Client: The target is PaREP6, from Thermoprotei, or possibly one domain of it: MELLEEWRKADEEARRIRRESADWNFIEKQPELIKTALKLLVETGDLKMISKLFDIPLSELNDLRLKAKILLVLS

The starting nanobody, numbered sequentially like the target: QVQLQESGGGLVQAGGSLRLSCAASGSISSIDAMGWYRQAPGKQRELVAVIARGATLYADSVKGRFTISRDNAKNTVYLQMDSLRPEDTAVYYCNAVLKDDDRGRYWGQGTQVTVSS

Predicted starting complex, target first:
Amino acid sequence: MELLEEWRKADEEARRIRRESADWNFIEKQPELIKTALKLLVETGDLKMISKLFDIPLSELNDLRLKAKILLVLS
Amino acid sequence: QVQLQESGGGLVQAGGSLRLSCAASGSISSIDAMGWYRQAPGKQRELVAVIARGATLYADSVKGRFTISRDNAKNTVYLQMDSLRPEDTAVYYCNAVLKDDDRGRYWGQGTQVTVSS
């Protein structure tokens, strides 16, 4: 359906932007748990879900996201 | 409430394979993400693999050997473990987070995996 297809394209574009903006050098230097969390954040763009899944306080995760330069593009 | 039940653990020779399953039951209407952790004796629980919205990520120590997958119709996550090594010996736990649930993560009881040399 056209609306579903438009949402899919927007989701893919937001993911592309996050992948391109991210500071991969910073991400790869993080401890395994943090590195994996930030990589998943690049793929999904969902701070709350990542915060819960990895048991990282939301404020701490957002600070890490900013340092990692992961742009959360809102549609 | 959600309950998670792991299965598929056991004793296997180094180089062998196992497939773990984690079935979710209860109020499971919107599982947002699932993952696997493991804990060896005397060590802290560590990340193995996670799956959320089609994205999969692995700890470096298992990348290329383990594969996480999910069957949304069955609310089950799987961990296919190939080329097993003695250092993979641990209790393996699955976890899940629900969409729109502030309680954080849900954990299973664990399943023992023992890899002999």

Consultant: All structures and outcomes here are computed predictions about the interface, not measurements.

Client: The first trial puts glycine in place of the binder's Arg53, which forms a salt bridge with target Asp46, and leucine in place of Val97, which rests on target Lys52 and Leu53. Does that hurt or help?

Consultant: It hurts predicted binding badly, leaving no reliable pose. Losing the charge pair is a plausible cause, but the replacements can't be separated.

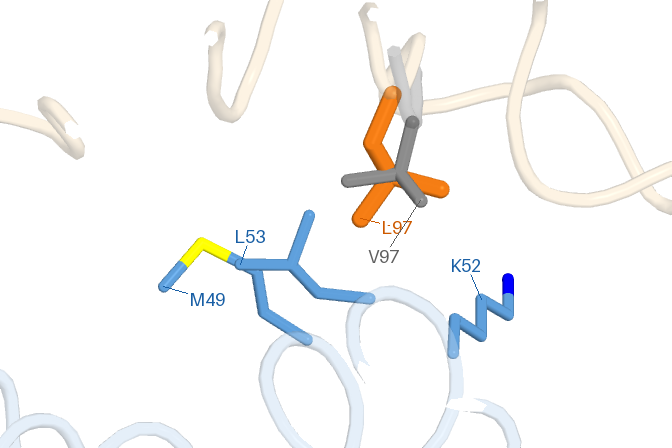
Leucine in place of Val97 near target Met49, Lys52 and Leu53, with the old side chain gray, the new orange and target residues blue. These views use one predicted model apiece and draw its polar contacts as dashes; a bond that most other predictions lack is treated as absent in the text.

Client: Does glycine in place of Ala52, which touches target Leu40 and Met49, make a weaker binder?

Consultant: Yes, far weaker in prediction, with no dependable placement. Alanine's methyl group probably fills a small hydrophobic space, and glycine may also loosen the CDR2 loop.

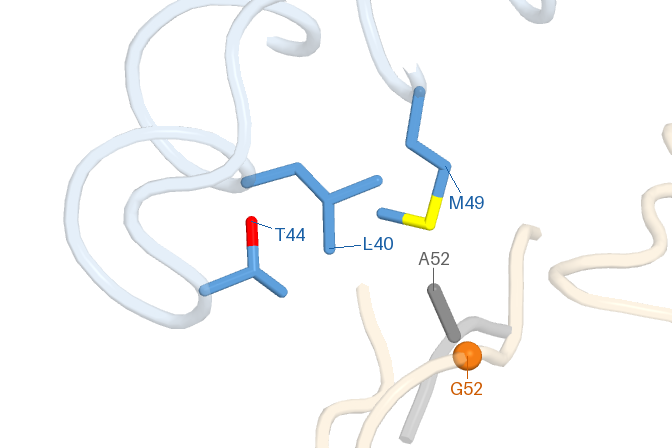
Glycine in place of Ala52, near target Leu40, Thr44 and Met49.

Client: Next come arginine in place of Ala59, valine in place of Leu98 and aspartate in place of Gly104. Ala59 touches target Glu32, Leu98 makes a backbone hydrogen bond to target Lys52, and Gly104 grazes that lysine. Is binding retained?

Consultant: Predicted binding is about the same, so the starting design stays. Arg59 lies against Glu32 without a salt bridge, while Val98 and Asp104 make no lasting contact. The Leu98 bond seems dispensable.

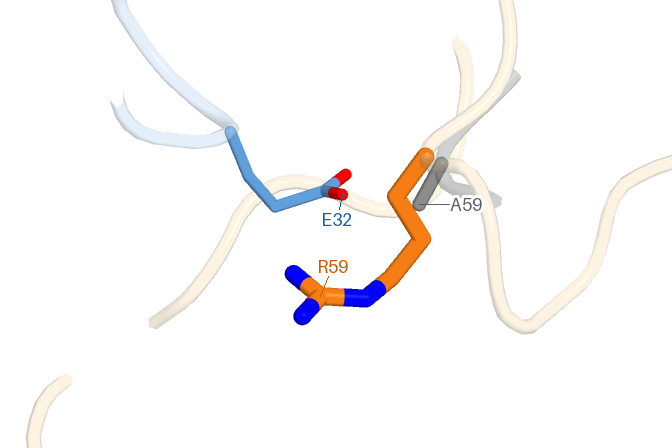
Arginine in place of Ala59, near target Glu32.

Client: Take glycine in place of Ala52 again, with isoleucine in place of Val97, beside target Lys52 and Leu53, and leucine in place of Asp100, which has no regular contact. Help or harm?

Consultant: Severe predicted harm, again without a trustworthy pose. Gly52 did that alone, so we learn little about the others.

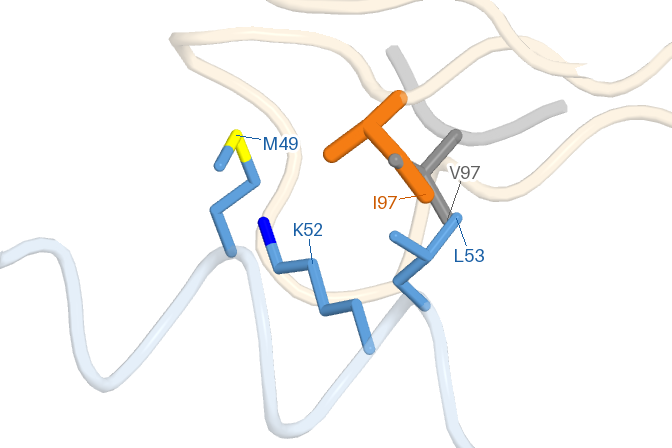
Isoleucine in place of Val97, near target Met49, Lys52 and Leu53.

Client: Is binding weaker with phenylalanine in place of Tyr58, which brushes target Thr36, proline in place of Val97 and leucine in place of Gly104, both near target Lys52?

Consultant: Yes, it is modelled as weaker. Phe58 grazes target Glu32, Pro97 keeps valine's partners and Leu104 finds none. Binder Asp32 leaves target Met49, and binder Arg105 leaves target Leu53. Proline may reshape the CDR3 loop, though nothing isolates it.

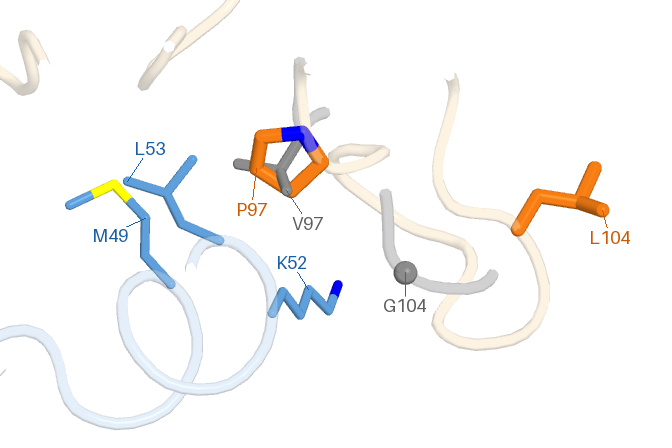
Proline in place of Val97 and leucine in place of Gly104, near target Met49, Lys52 and Leu53.

Client: How does the running best compare with tyrosine in place of Arg53, target Asp46's partner, plus aspartate in place of Asn95, which skims target Leu53?

Consultant: The variant falls short in prediction. Tyr53 hydrogen-bonds to Asp46 and touches target Thr44 and Met49, but a neutral ring may not compensate for the salt bridge. Asp95 still only skims Leu53, and binder Leu98 and Arg105 lose contacts with target Lys52.

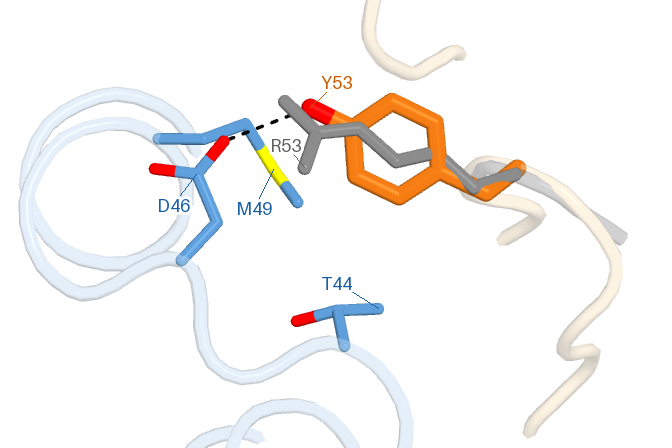
Tyrosine in place of Arg53, near target Thr44, Asp46 and Met49.

Client: Does phenylalanine in place of Tyr58, at the fringe of target Thr36, hurt or help on its own?

Consultant: It helps predicted binding and becomes the running best. Phe58 has no consistent target contact, so the effect looks indirect. Binder Asn95 gains a hydrogen bond to target Leu53's backbone, though binder Asp32 and Leu98 lose contacts. The earlier loss with Phe58 probably came from its companions.

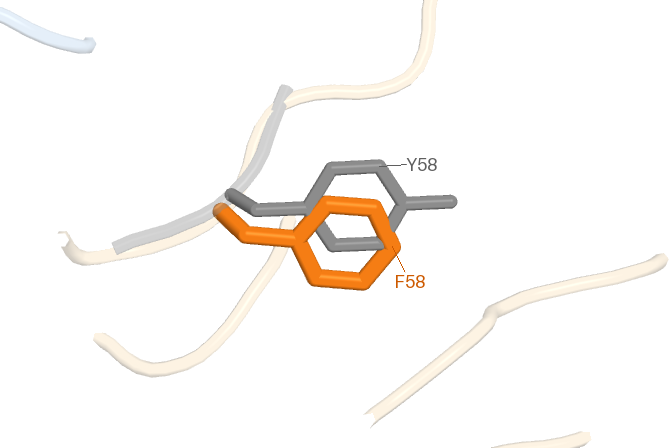
Phenylalanine in place of Tyr58, with no target residue close enough to draw.

Client: Now valine in place of Ala33, tyrosine in place of Ala52 and glutamine in place of Leu57. On the target, Ala33 touches Met49 and Leu53, Ala52 touches Leu40 and Met49, and Leu57 touches Thr36, Lys39 and Leu40. Weaker?

Consultant: Yes, much weaker as modelled. Val33 keeps its partners and Gln57 loses Thr36. Tyr52 reaches target Thr44, Ile50 and Asp46, hydrogen-bonding to the last, while binder Arg53 loses its salt bridge. The ring may crowd out the arginine.

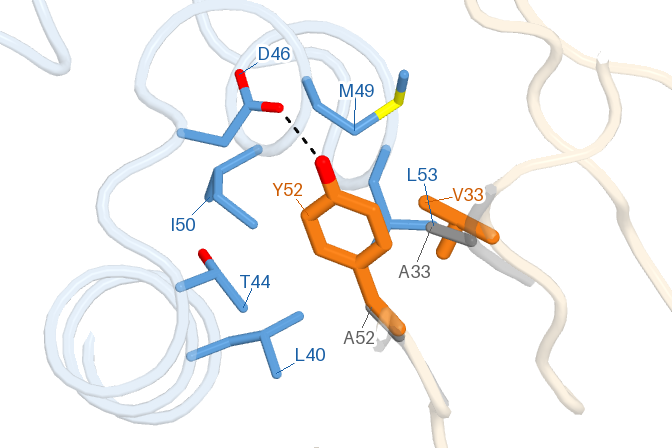
Tyrosine in place of Ala52 and valine in place of Ala33, near target Leu40, Asp46, Met49 and Leu53.

Client: Consider phenylalanine in place of both Ala52 and Arg53, with valine in place of Asn95. Those contact target Leu40 and Met49, Asp46, and the Leu53 backbone, respectively. Does this match the running best?

Consultant: It is predicted to fall far short. Phe52 meets target Leu40 and Thr44, Phe53 finds no stable partner, and Val95 leans on Leu53 without the hydrogen bond. Lost polar bonds and added bulk could both contribute.

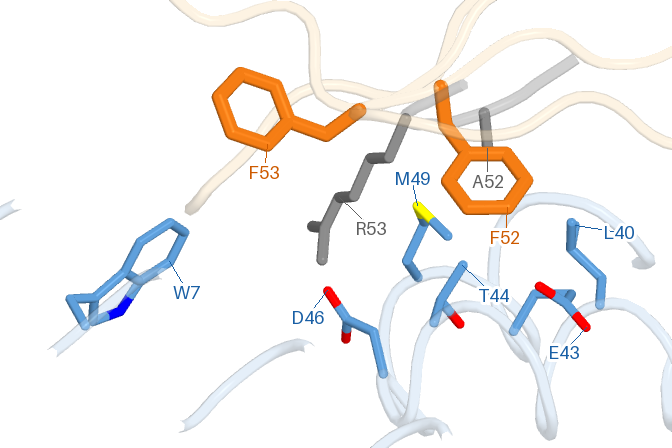
Phenylalanine in place of Ala52 and Arg53, near target Leu40, Thr44, Asp46 and Met49.

Client: Next are glutamate in place of Leu57, serine in place of Ala59 and serine in place of Arg105. Leu57 covers target Thr36, Lys39 and Leu40, and Ala59 meets target Glu32. Arg105 now bonds to target Lys52's backbone and forms a salt bridge with target Asp55. Hurt or help?

Consultant: They help in prediction, and all carry forward. Glu57 keeps Lys39 and Leu40, Ser59 keeps Glu32, and Ser105 just grazes Lys52. A negative charge near Lys39 may be favorable, but no replacement can take sole credit.

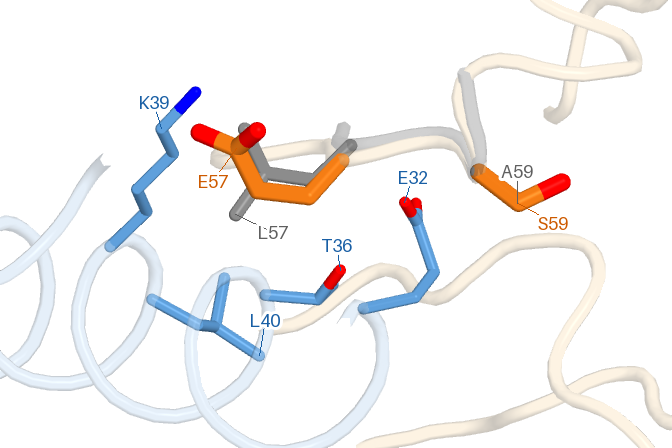
Glutamate in place of Leu57 and serine in place of Ala59, near target Glu32, Thr36, Lys39 and Leu40.

Client: Is it weaker with valine in place of Ala52, histidine in place of Glu57 and alanine in place of Ser59? They currently touch target Met49, Lys39 and Leu40, and Glu32, respectively.

Consultant: Yes, the computed loss is large. Val52 adds Leu40, His57 trades Lys39 for target Thr36, and Ala59 hardly reaches Glu32. Binder Ala33, Val50 and Arg53 lose packing, suggesting that the branched valine fits poorly, though the lost charge may matter too.

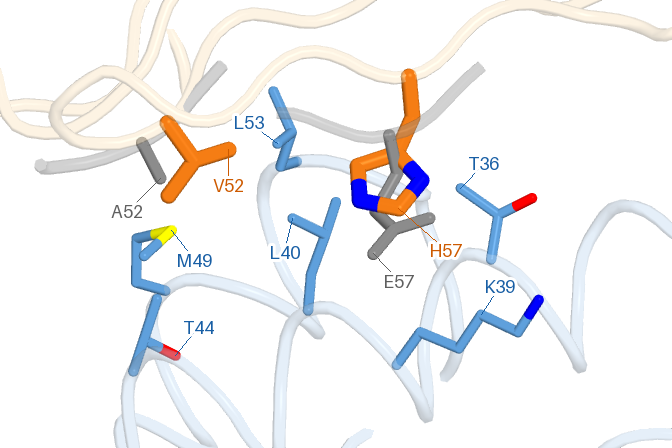
Histidine in place of Glu57 and valine in place of Ala52, near target Thr36, Lys39, Leu40 and Met49.

Client: What about tryptophan in place of Met34, which brushes target Leu53, and alanine in place of Ser59, against target Glu32? How does that compare?

Consultant: Its predicted binding exceeds the running best's, so both are kept. Trp34 and Ala59 touch the same residues as before, leaving the gain unexplained by contacts.

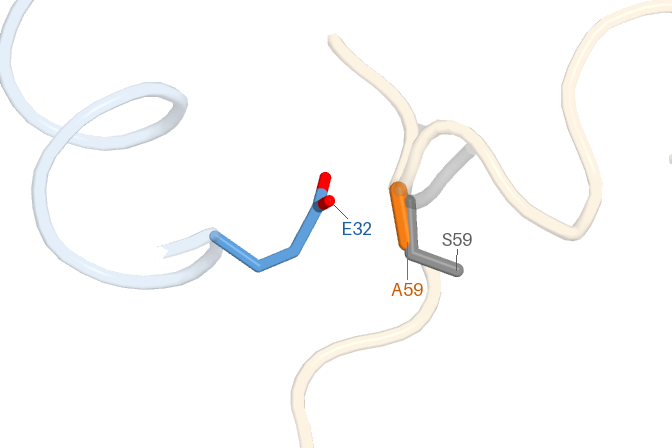
Alanine in place of Ser59, near target Glu32.

Client: Then tyrosine in place of both Asp32 and Gly35, and glycine in place of Arg53. Asp32 sits by target Met49 and Asp46, Gly35 skims target Leu53, and Arg53 pairs with Asp46. Help or harm?

Consultant: Heavy predicted harm, and the binder docks differently. Tyr32 lands on target Leu40 and Glu43, Tyr35 on target Thr44, and Gly53 on nothing consistently. Either added bulk or the missing salt bridge could explain it.

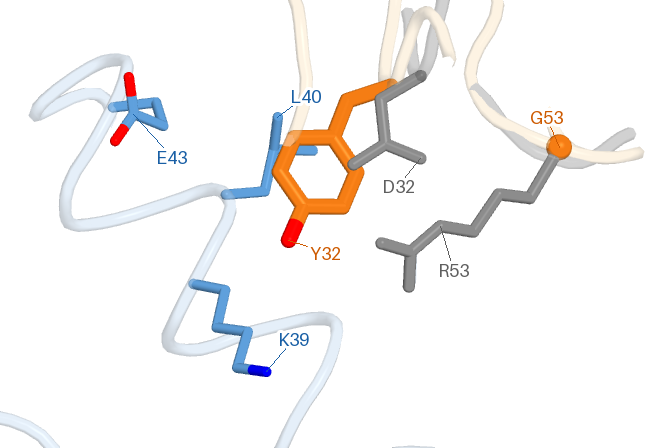
Tyrosine in place of Asp32 and glycine in place of Arg53, near target Lys39, Leu40 and Glu43, with the old binder overlaid on the new pose.

Client: Does asparagine in place of Glu57, which lies along target Lys39 and Leu40, weaken binding?

Consultant: Yes, in the model. Asn57 touches target Thr36 and Lys39 but loses Leu40. Being shorter and neutral, it probably gives up both reach and attraction to the lysine.

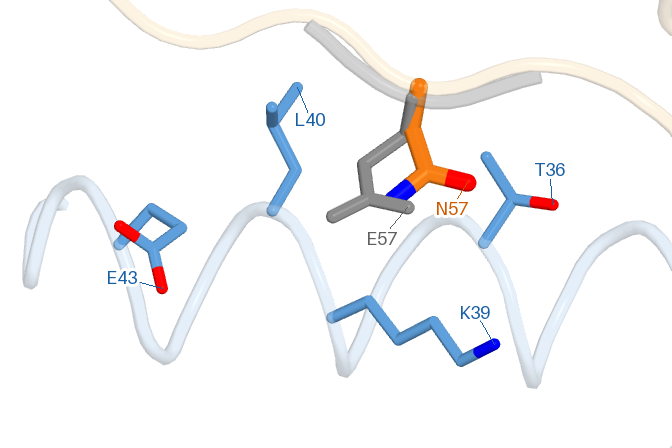
Asparagine in place of Glu57, near target Thr36, Lys39 and Leu40.

Client: Is binding retained with asparagine in place of Ala55, against target Glu43, and tryptophan in place of Asp102, which grazes target Lys48 and Lys52?

Consultant: Predicted binding falls far short, in a different pose. Asn55 bonds to target Leu53's backbone and Trp102 settles on target Trp24. These contacts apparently can't make up for the original fit.

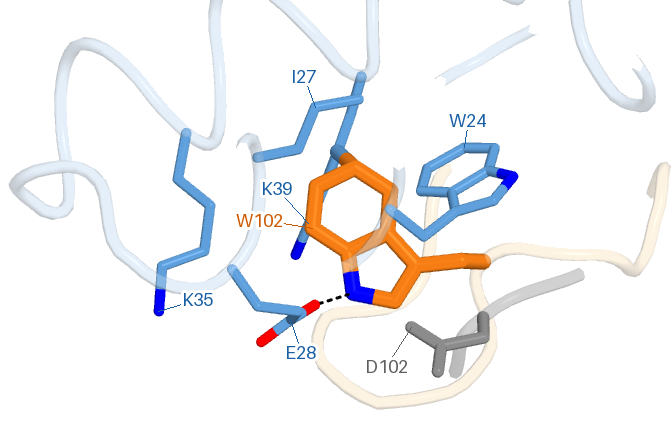
Tryptophan in place of Asp102, near target Trp24, Ile27 and Glu28, with the old binder overlaid on the new pose.

Client: Does tyrosine in place of Gly35, close to target Leu53, hurt or help alone?

Consultant: It greatly hurts predicted binding. The pose changes, with Tyr35 again on target Thr44. There is probably no room for a ring in the original arrangement.

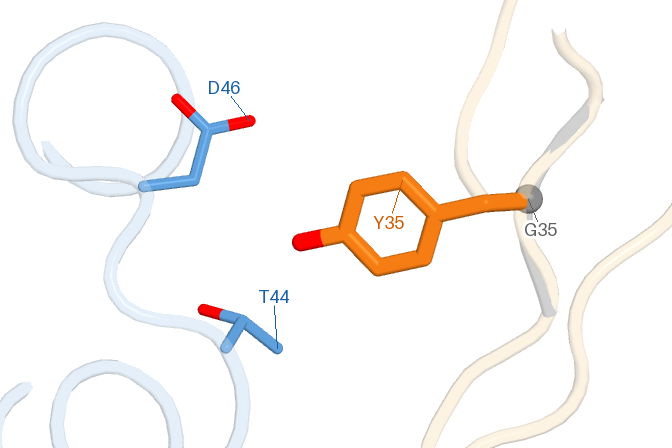
Tyrosine in place of Gly35, near target Thr44 and Asp46, with the old binder overlaid on the new pose.

Client: Is it weaker with valine in place of Ala52, on target Leu40 and Met49, and glutamate in place of Arg53, paired with target Asp46?

Consultant: Yes, far weaker in prediction. Val52 also reaches target Thr44, while Glu53 holds no contact and binder Asp32 leaves Met49. Repulsion from Asp46 and crowding are both plausible.

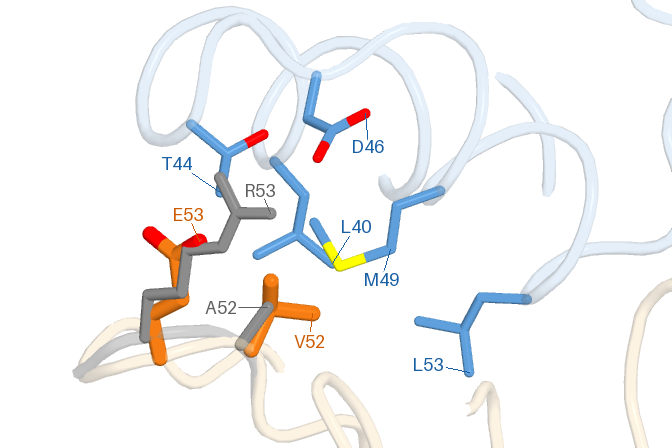
Valine in place of Ala52 and glutamate in place of Arg53, near target Leu40, Thr44, Asp46 and Met49.

Client: Which design is best overall?

Consultant: The one carrying Trp34, Glu57, Phe58 and Ser105, with Ala59 restored. Its interface is confidently modelled, and it is predicted to bind far better than the start: QVQLQESGGGLVQAGGSLRLSCAASGSISSIDAWGWYRQAPGKQRELVAVIARGATEFADSVKGRFTISRDNAKNTVYLQMDSLRPEDTAVYYCNAVLKDDDRGSYWGQGTQVTVSS

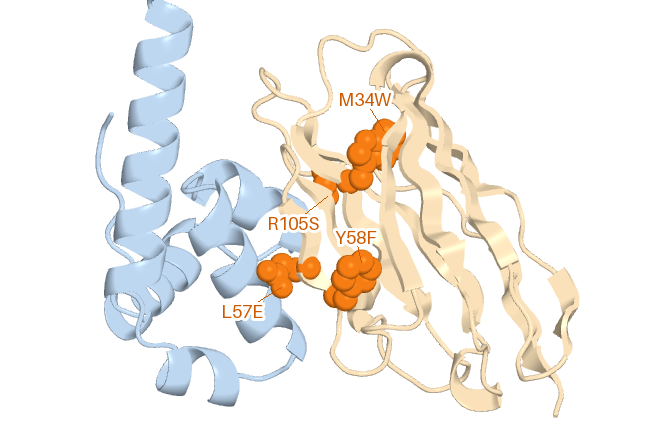
The final complex, target pale blue and binder pale orange, with side chains differing from the start as orange spheres.

Client: So what does this target want?

Consultant: The predictions favor compact hydrophobic side chains against the target's Leu40, Met49, Leu53 and Phe54, supplied by binder Ala33, Leu47, Val50, Ala52 and Val97. Around that patch they favor complementary charges: binder Arg53 with target Asp46, Asp60 with target Lys35, and Glu57 near target Lys39. Binder Tyr37, Asn95 and Ser105 add hydrogen bonds to the target backbone at Lys52 and Leu53.

On the binder, the predictions argue against glycine at 52, tyrosine at 35 and asparagine at 57. Enlarging Ala52 or replacing Arg53 also fared poorly every time, though always alongside other replacements.